The surface this binder covers is a long helix and a neighbouring helix end and loop, where exposed leucines and a methionine lie among arginines and glutamates. It belongs to a HigA2-like helix-turn-helix domain-containing protein.

Target sequence: MSTARATATADQLDPPRSSPDLEVRELEKRTRLMRIITRLIAVSDLGSREIARRAGLPVQKISDLLAGRLEHLGVDELHALRRTLELEAP

Starting minibinder, 68 residues: RLFFARWFRRFFRIAEKIARRNPKDREKIFERLIKIFKEEAEDDDEAREEVALMEEALRELRRRRKKR

Predicted structure:
Amino acid sequence: MSTARATATADQLDPPRSSPDLEVRELEKRTRLMRIITRLIAVSDLGSREIARRAGLPVQKISDLLAGRLEHLGVDELHALRRTLELEAP
Amino acid sequence: RLFFARWFRRFFRIAEKIARRNPKDREKIFERLIKIFKEEAEDDDEAREEVALMEEALRELRRRRKKR
């Protein structure tokens, strides 16, 4: 009788891919990195091509960042970009 | 700044999706994210307006929970 809807189970421990604490922590990290990166880009006076060249990232990744398409950028890539931009900061 | 507002709205949408997928934790998720976004929006009027909308949505969730 699999039509019992399985509505009796609370999602306390279950969600293997949707732990809200992990998702919120991930979003928190990316938000803080984006604020730092945004500030660094603003003071650097670098264009997106030059940023991509120095970070060793495809220009499309920099385009995604500038457009806010952050689903395509991992935390590791954001860290690398931050480090690259900090080296160029006045 | 234009740059800040663009990615900030995308994160706001992501936060809403996380909260929608986790209805029993929705209030806590909004509380945490409002705190983060408030800190990040200090110098941006447009971002502050978005945070205010988020805070109003949280107050509405609290009212509905209390009355039901």

All structures and binding effects here are computed, with nothing measured at the bench.

At the start, the binder's first helix lays F3, W7, F11 and I14 against the target, and its second adds L33, I36 and F37. Salt bridges border these nonpolar contacts. Each step mutates the running best, initially the starting design, and only predicted improvements carry forward.

Step 1 makes N22D in a binder loop, where the asparagine rests against target P20. This is predicted to diminish binding. The variant has no reliable pose to inspect, but its new negative charge may sit badly near target E23.

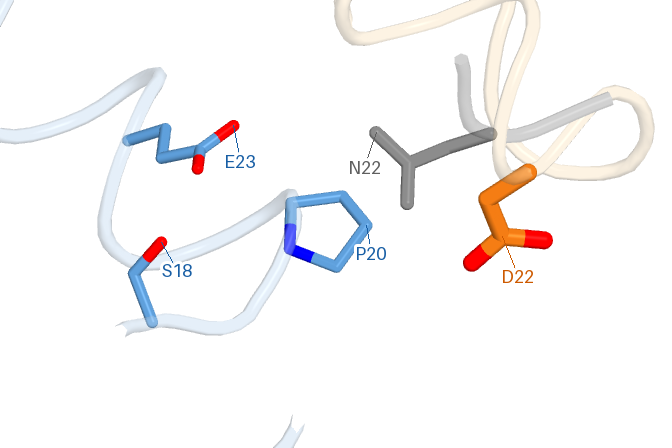
N22D beside target S18, P20 and E23, with the old side chain gray, the new one orange and target residues blue. Only one of the repeated predictions is pictured each time, with dashes for its possible hydrogen bonds; a bond that most other predictions lack is treated as absent in the text.

Step 2, E40K, reverses a charge on the second helix that forms a salt bridge with target R35. The mutation is predicted to diminish binding. The binder's placement becomes uncertain, plausibly because an attraction to arginine has turned into a repulsion.

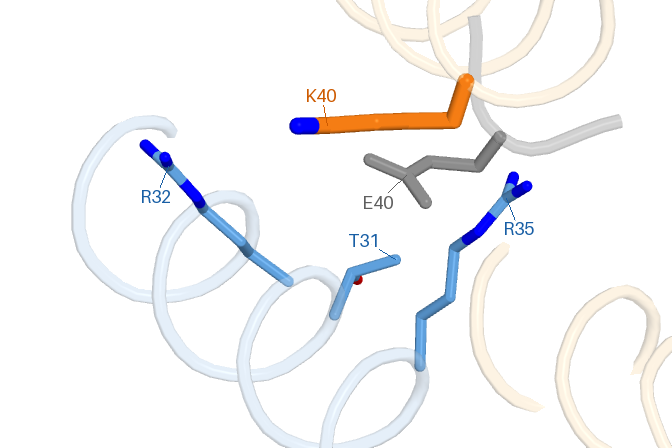
E40K with target T31, R32 and R35.

Step 3 combines R10E/K24P/E40A. R10 lies against target G68 and R69 and pairs with E71, K24 has no lasting contact, and E40 pairs with target R35. Together they are predicted to diminish binding, and no dependable pose emerges. Losing two salt bridges is a likely cause, though the effects cannot be separated.

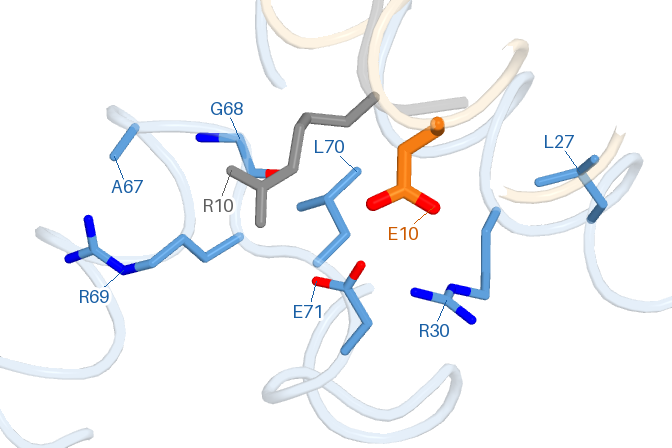
R10E, overlaid on the earlier pose, near target L27, R30 and A67 through E71.

Step 4 tries F3T/R10S/D25E. F3 touches target T38, I41 and L66, R10 meets the G68 to E71 loop, and D25 grazes target P20. The set is predicted to boost binding and becomes the running best. S10 hydrogen bonds to the backbone of target G68, while T3 and E25 make no persistent contact. Binder L2 now settles against target M34, L65 and L66, perhaps replacing the packing F3 supplied. No single mutation can take the credit.

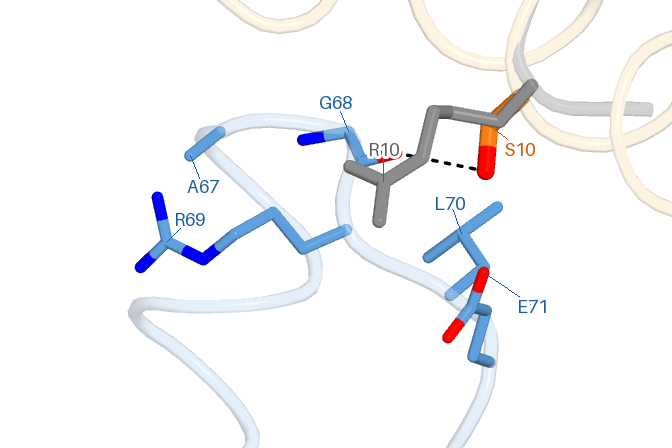
R10S beside target A67 through E71.

Step 5 returns to the asparagine against target P20 with N22I. The change is predicted to diminish binding. Isoleucine still touches P20, but elsewhere binder D43 loses a salt bridge to target R35. Since both an acid and a hydrophobe fare worse, this loop position may prefer a neutral polar residue.

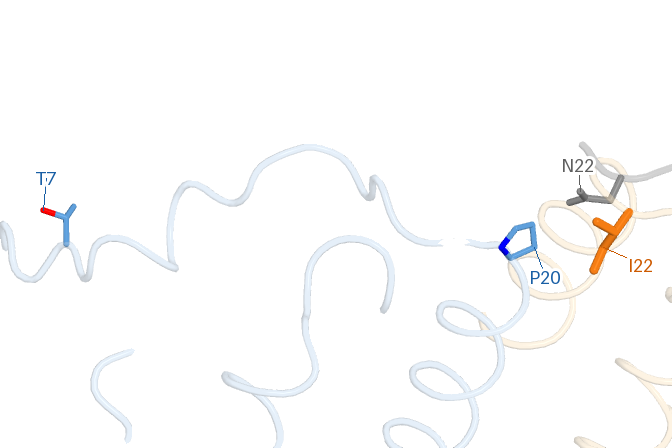
N22I with target T7 and P20.

Step 6, I14F, enlarges a side chain that contacts target L27 and E71. It is predicted to diminish binding sharply, leaving no trustworthy pose. A rigid aromatic ring may not fit this space.

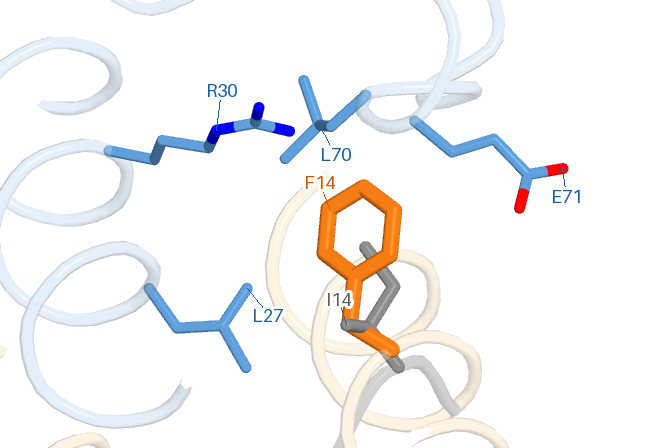
I14F among target L27, R30, L70 and E71.

Step 7, W7A, trims a tryptophan that touches target T31, M34, R35 and L70 and hydrogen bonds to T38. The mutation is predicted to boost binding and is kept. A7 retains only M34, and binder R6 leaves target A67, but binder F4 now reaches target T31 and M34. The bulky ring may have kept F4 away: a residue with many contacts is not necessarily the best occupant of its site.

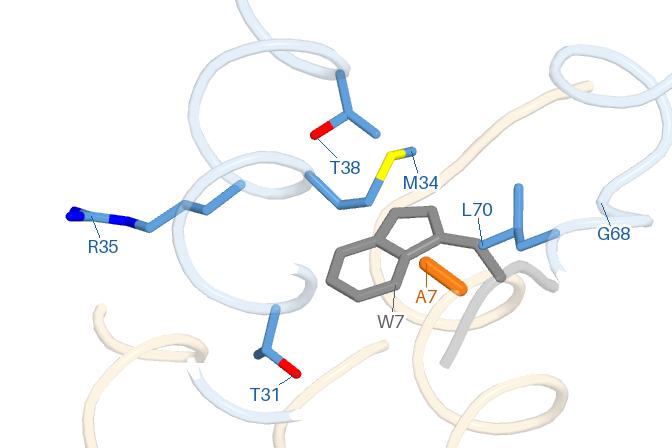
W7A with target T31, M34, R35, T38, G68 and L70.

Step 8 makes R13E at a first-helix position with no stable target contact. This reversal is predicted to diminish binding greatly. E13 finds no partner either, and binder A7 loses target M34. These contacts do little to explain so large an effect.

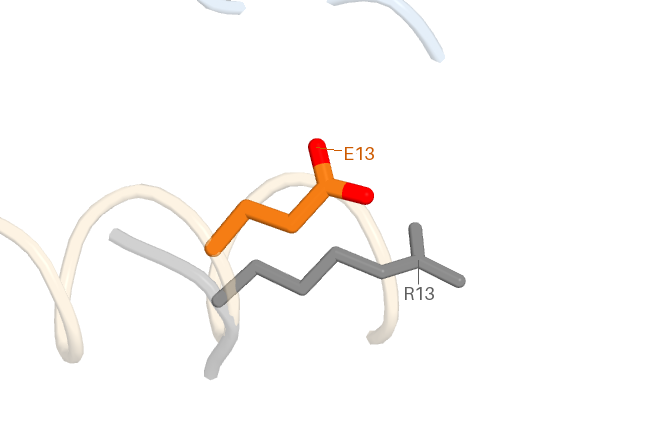
R13E, with no target residue near enough to draw.

Step 9 introduces L2R/K17R/R32A. L2 nestles against target M34, T38, L65 and L66, and K17 pairs with target E71. Binder R32 bridges to target D21 and E28, touches V24 and lies near the like-charged R25. The trio is predicted to diminish binding severely, and the binder cannot be placed with confidence. Putting a charge on a nonpolar patch and removing two salt bridges could both contribute.

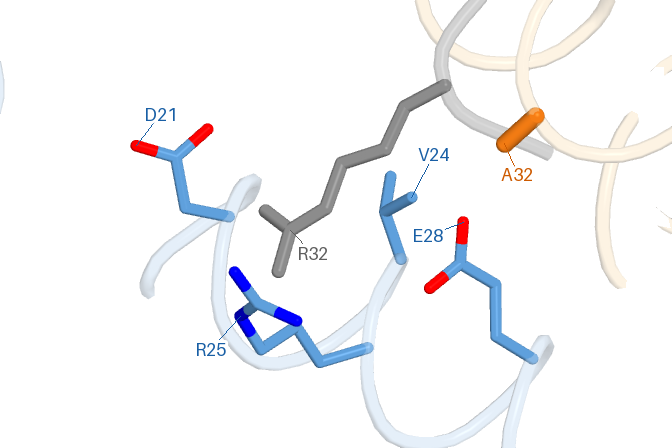
R32A with target D21, V24, R25 and E28.

Step 10, L2E/E40A, changes the same leucine along with the glutamate that now touches target T31 and pairs with target R32 and R35. The combination is predicted to diminish binding. E2 leaves the surface, and A40 offers only a backbone hydrogen bond to R35. Binder T3 and F4 gain contacts around target T38, apparently too little to offset the lost packing and charge pairing.

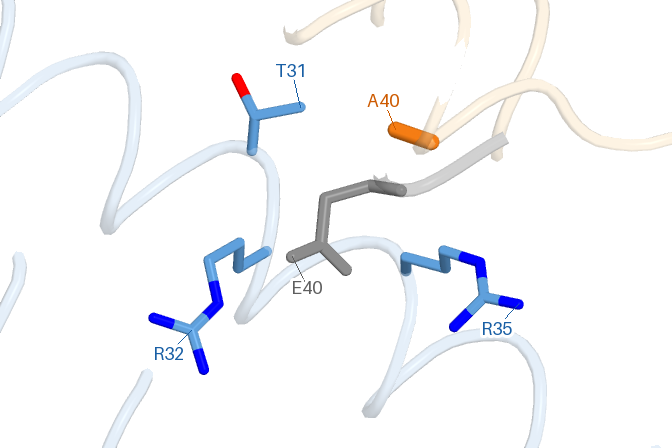
E40A facing target T31, R32 and R35.

Step 11 revisits the isoleucine against target L27 and E71 with I14M. Methionine is predicted to boost binding and joins the running best. It keeps both contacts and adds target R30, while binder S10 and R13 gain a hydrogen bond and a salt bridge, respectively, to E71. Binder F11 gives up some packing. A flexible, unbranched chain probably adapts to a space where phenylalanine cannot.

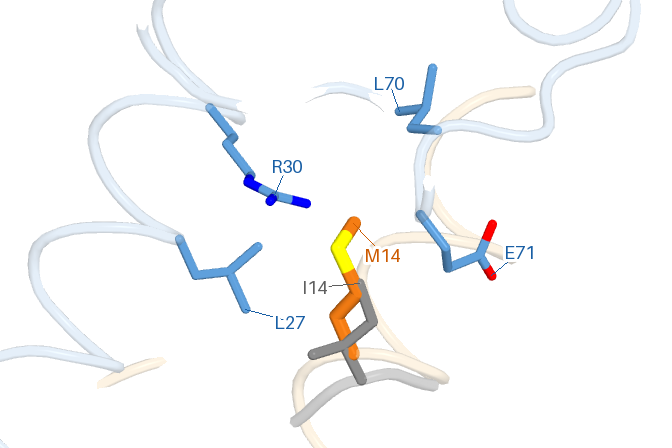
I14M among target L27, R30, L70 and E71.

Step 12, E40G, removes the side chain paired with target R32 and R35. This is predicted to diminish binding steeply. G40 merely brushes target R35 and R39. The missing salt bridges likely matter, and glycine may also loosen the helix.

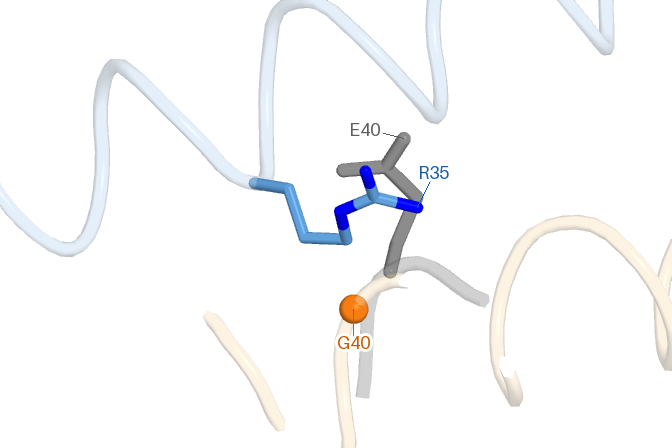
E40G near target R35, with the old binder overlaid on the new pose.

Step 13 makes R1S/D45P, at the binder's N terminus and in its third helix. Neither original residue holds a target contact. The pair is predicted to boost binding and carries forward. S1 only skims target T38, and P45 stays off the target, but binder T3 takes over from L2 at target T38 and L66, and F4 also gains T38. The first helix seems to reseat, although the contacts do not reveal which mutation drives this.

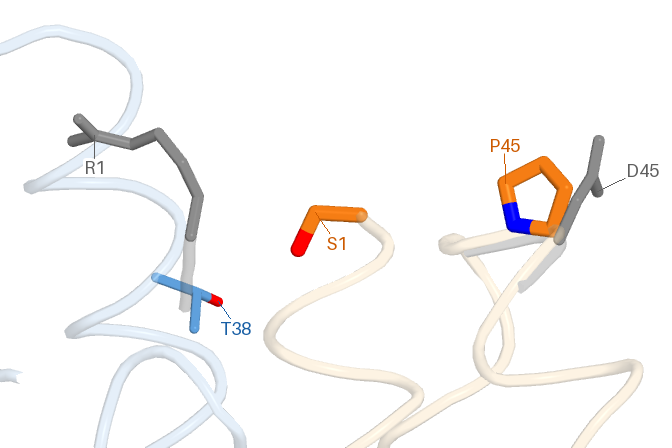
R1S/D45P with target T38, the old binder superimposed on the new pose.

Step 14, I29L, reshapes a second-helix residue resting on target P20. The swap is predicted to diminish binding. L29 makes only glancing contact with target P20 and V24, and binder N22 loses a hydrogen bond to target E23. The different branching may disturb this end of the interface.

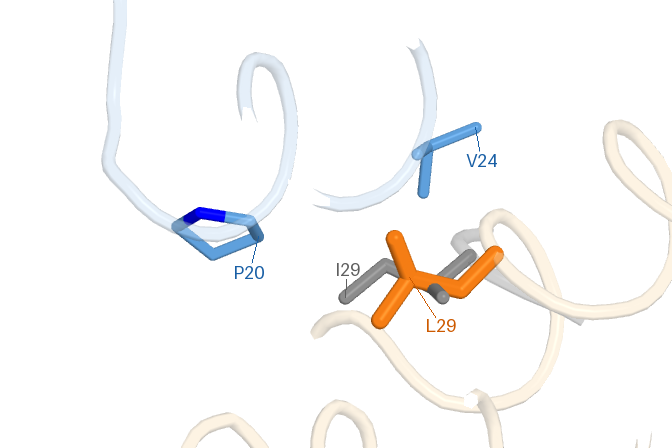
I29L beside target P20 and V24.

Step 15 combines E40G/A47L/L53G. E40 contacts target T31 and R32 and pairs with R35, while A47 and L53, in the third helix, have no regular target partner. These mutations are predicted to diminish binding markedly. G40 scarcely reaches R35. Because E40G alone has a similar effect in step 12, it may be enough to explain this one.

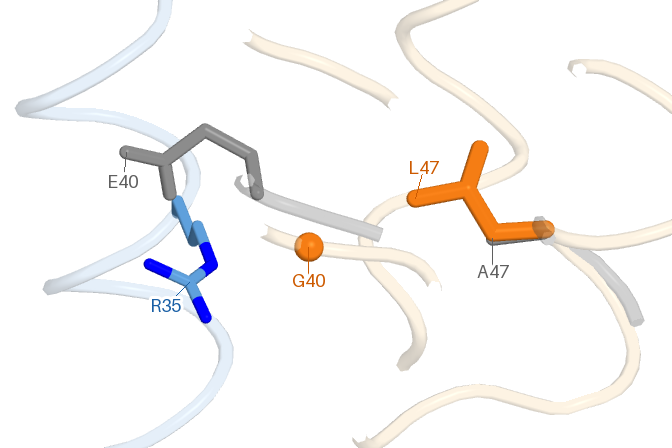
E40G/A47L with target R35, the old binder overlaid on the new pose.

Step 16 tries F4E/A5K. F4 spans target T31, M34, R35 and T38, whereas A5 has no sustained contact. The pair is predicted to diminish binding strongly. E4 just grazes T38, and K5 engages nothing. Loss of the aromatic packing is the likeliest cause, though A5K is not tested alone.

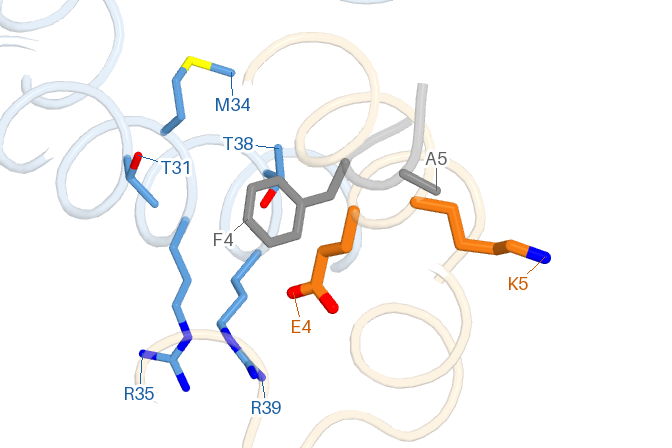
F4E/A5K near target T31, M34, R35, T38 and R39.

Step 17, I29L/K35G, changes the isoleucine on target P20 and a lysine with no lasting target contact. It is predicted to leave binding essentially unchanged, so the running best stands. Here L29 holds on to P20, and binder S10 rearranges its contacts along the target loop. The cost of leucine in step 14 therefore seems to depend on context.

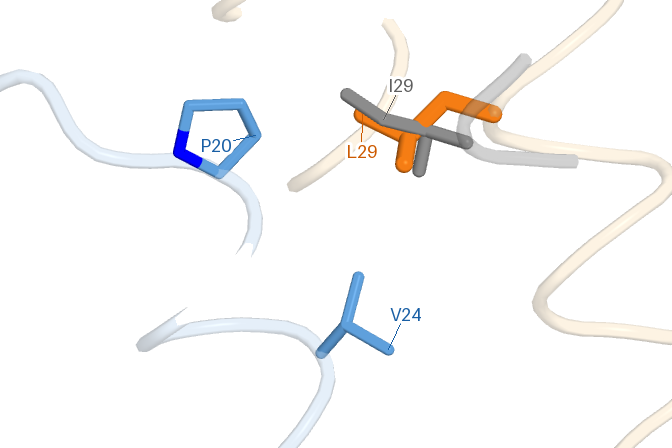
I29L with target P20 and V24.

The best design overall comes from step 13 and carries R1S/F3T/W7A/R10S/I14M/D25E/D45P. Together these mutations are predicted to boost binding greatly over the start, with a confidently modelled interface.

Final sequence: SLTFARAFRSFFRMAEKIARRNPKEREKIFERLIKIFKEEAEDDPEAREEVALMEEALRELRRRRKKR

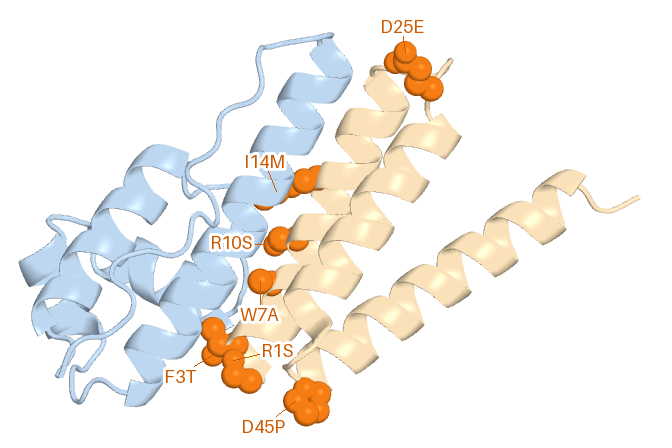
The final complex, with the target pale blue, the binder pale orange and side chains that differ from the start as orange spheres.

For this target, the predictions favor a nonpolar core over target L27, T31, M34 and L70. The binder supplies it with aromatic F4 and F11, a small residue at position 7 and a flexible methionine at 14, supported by I18, L33 and F37. Around that core they favor matched polar groups: binder S10 against the target loop's backbone, R13 opposite target E71, R21 and a neutral N22 by target E23, binder R32 opposite target D21, and glutamate at 40 facing target R35.

The single mutations argue against an aromatic ring at binder position 14, an acid at 13, aspartate or isoleucine at 22, and lysine or glycine at 40. Less directly, the combined mutations suggest keeping charge away from positions 2 and 4 and acid away from position 10.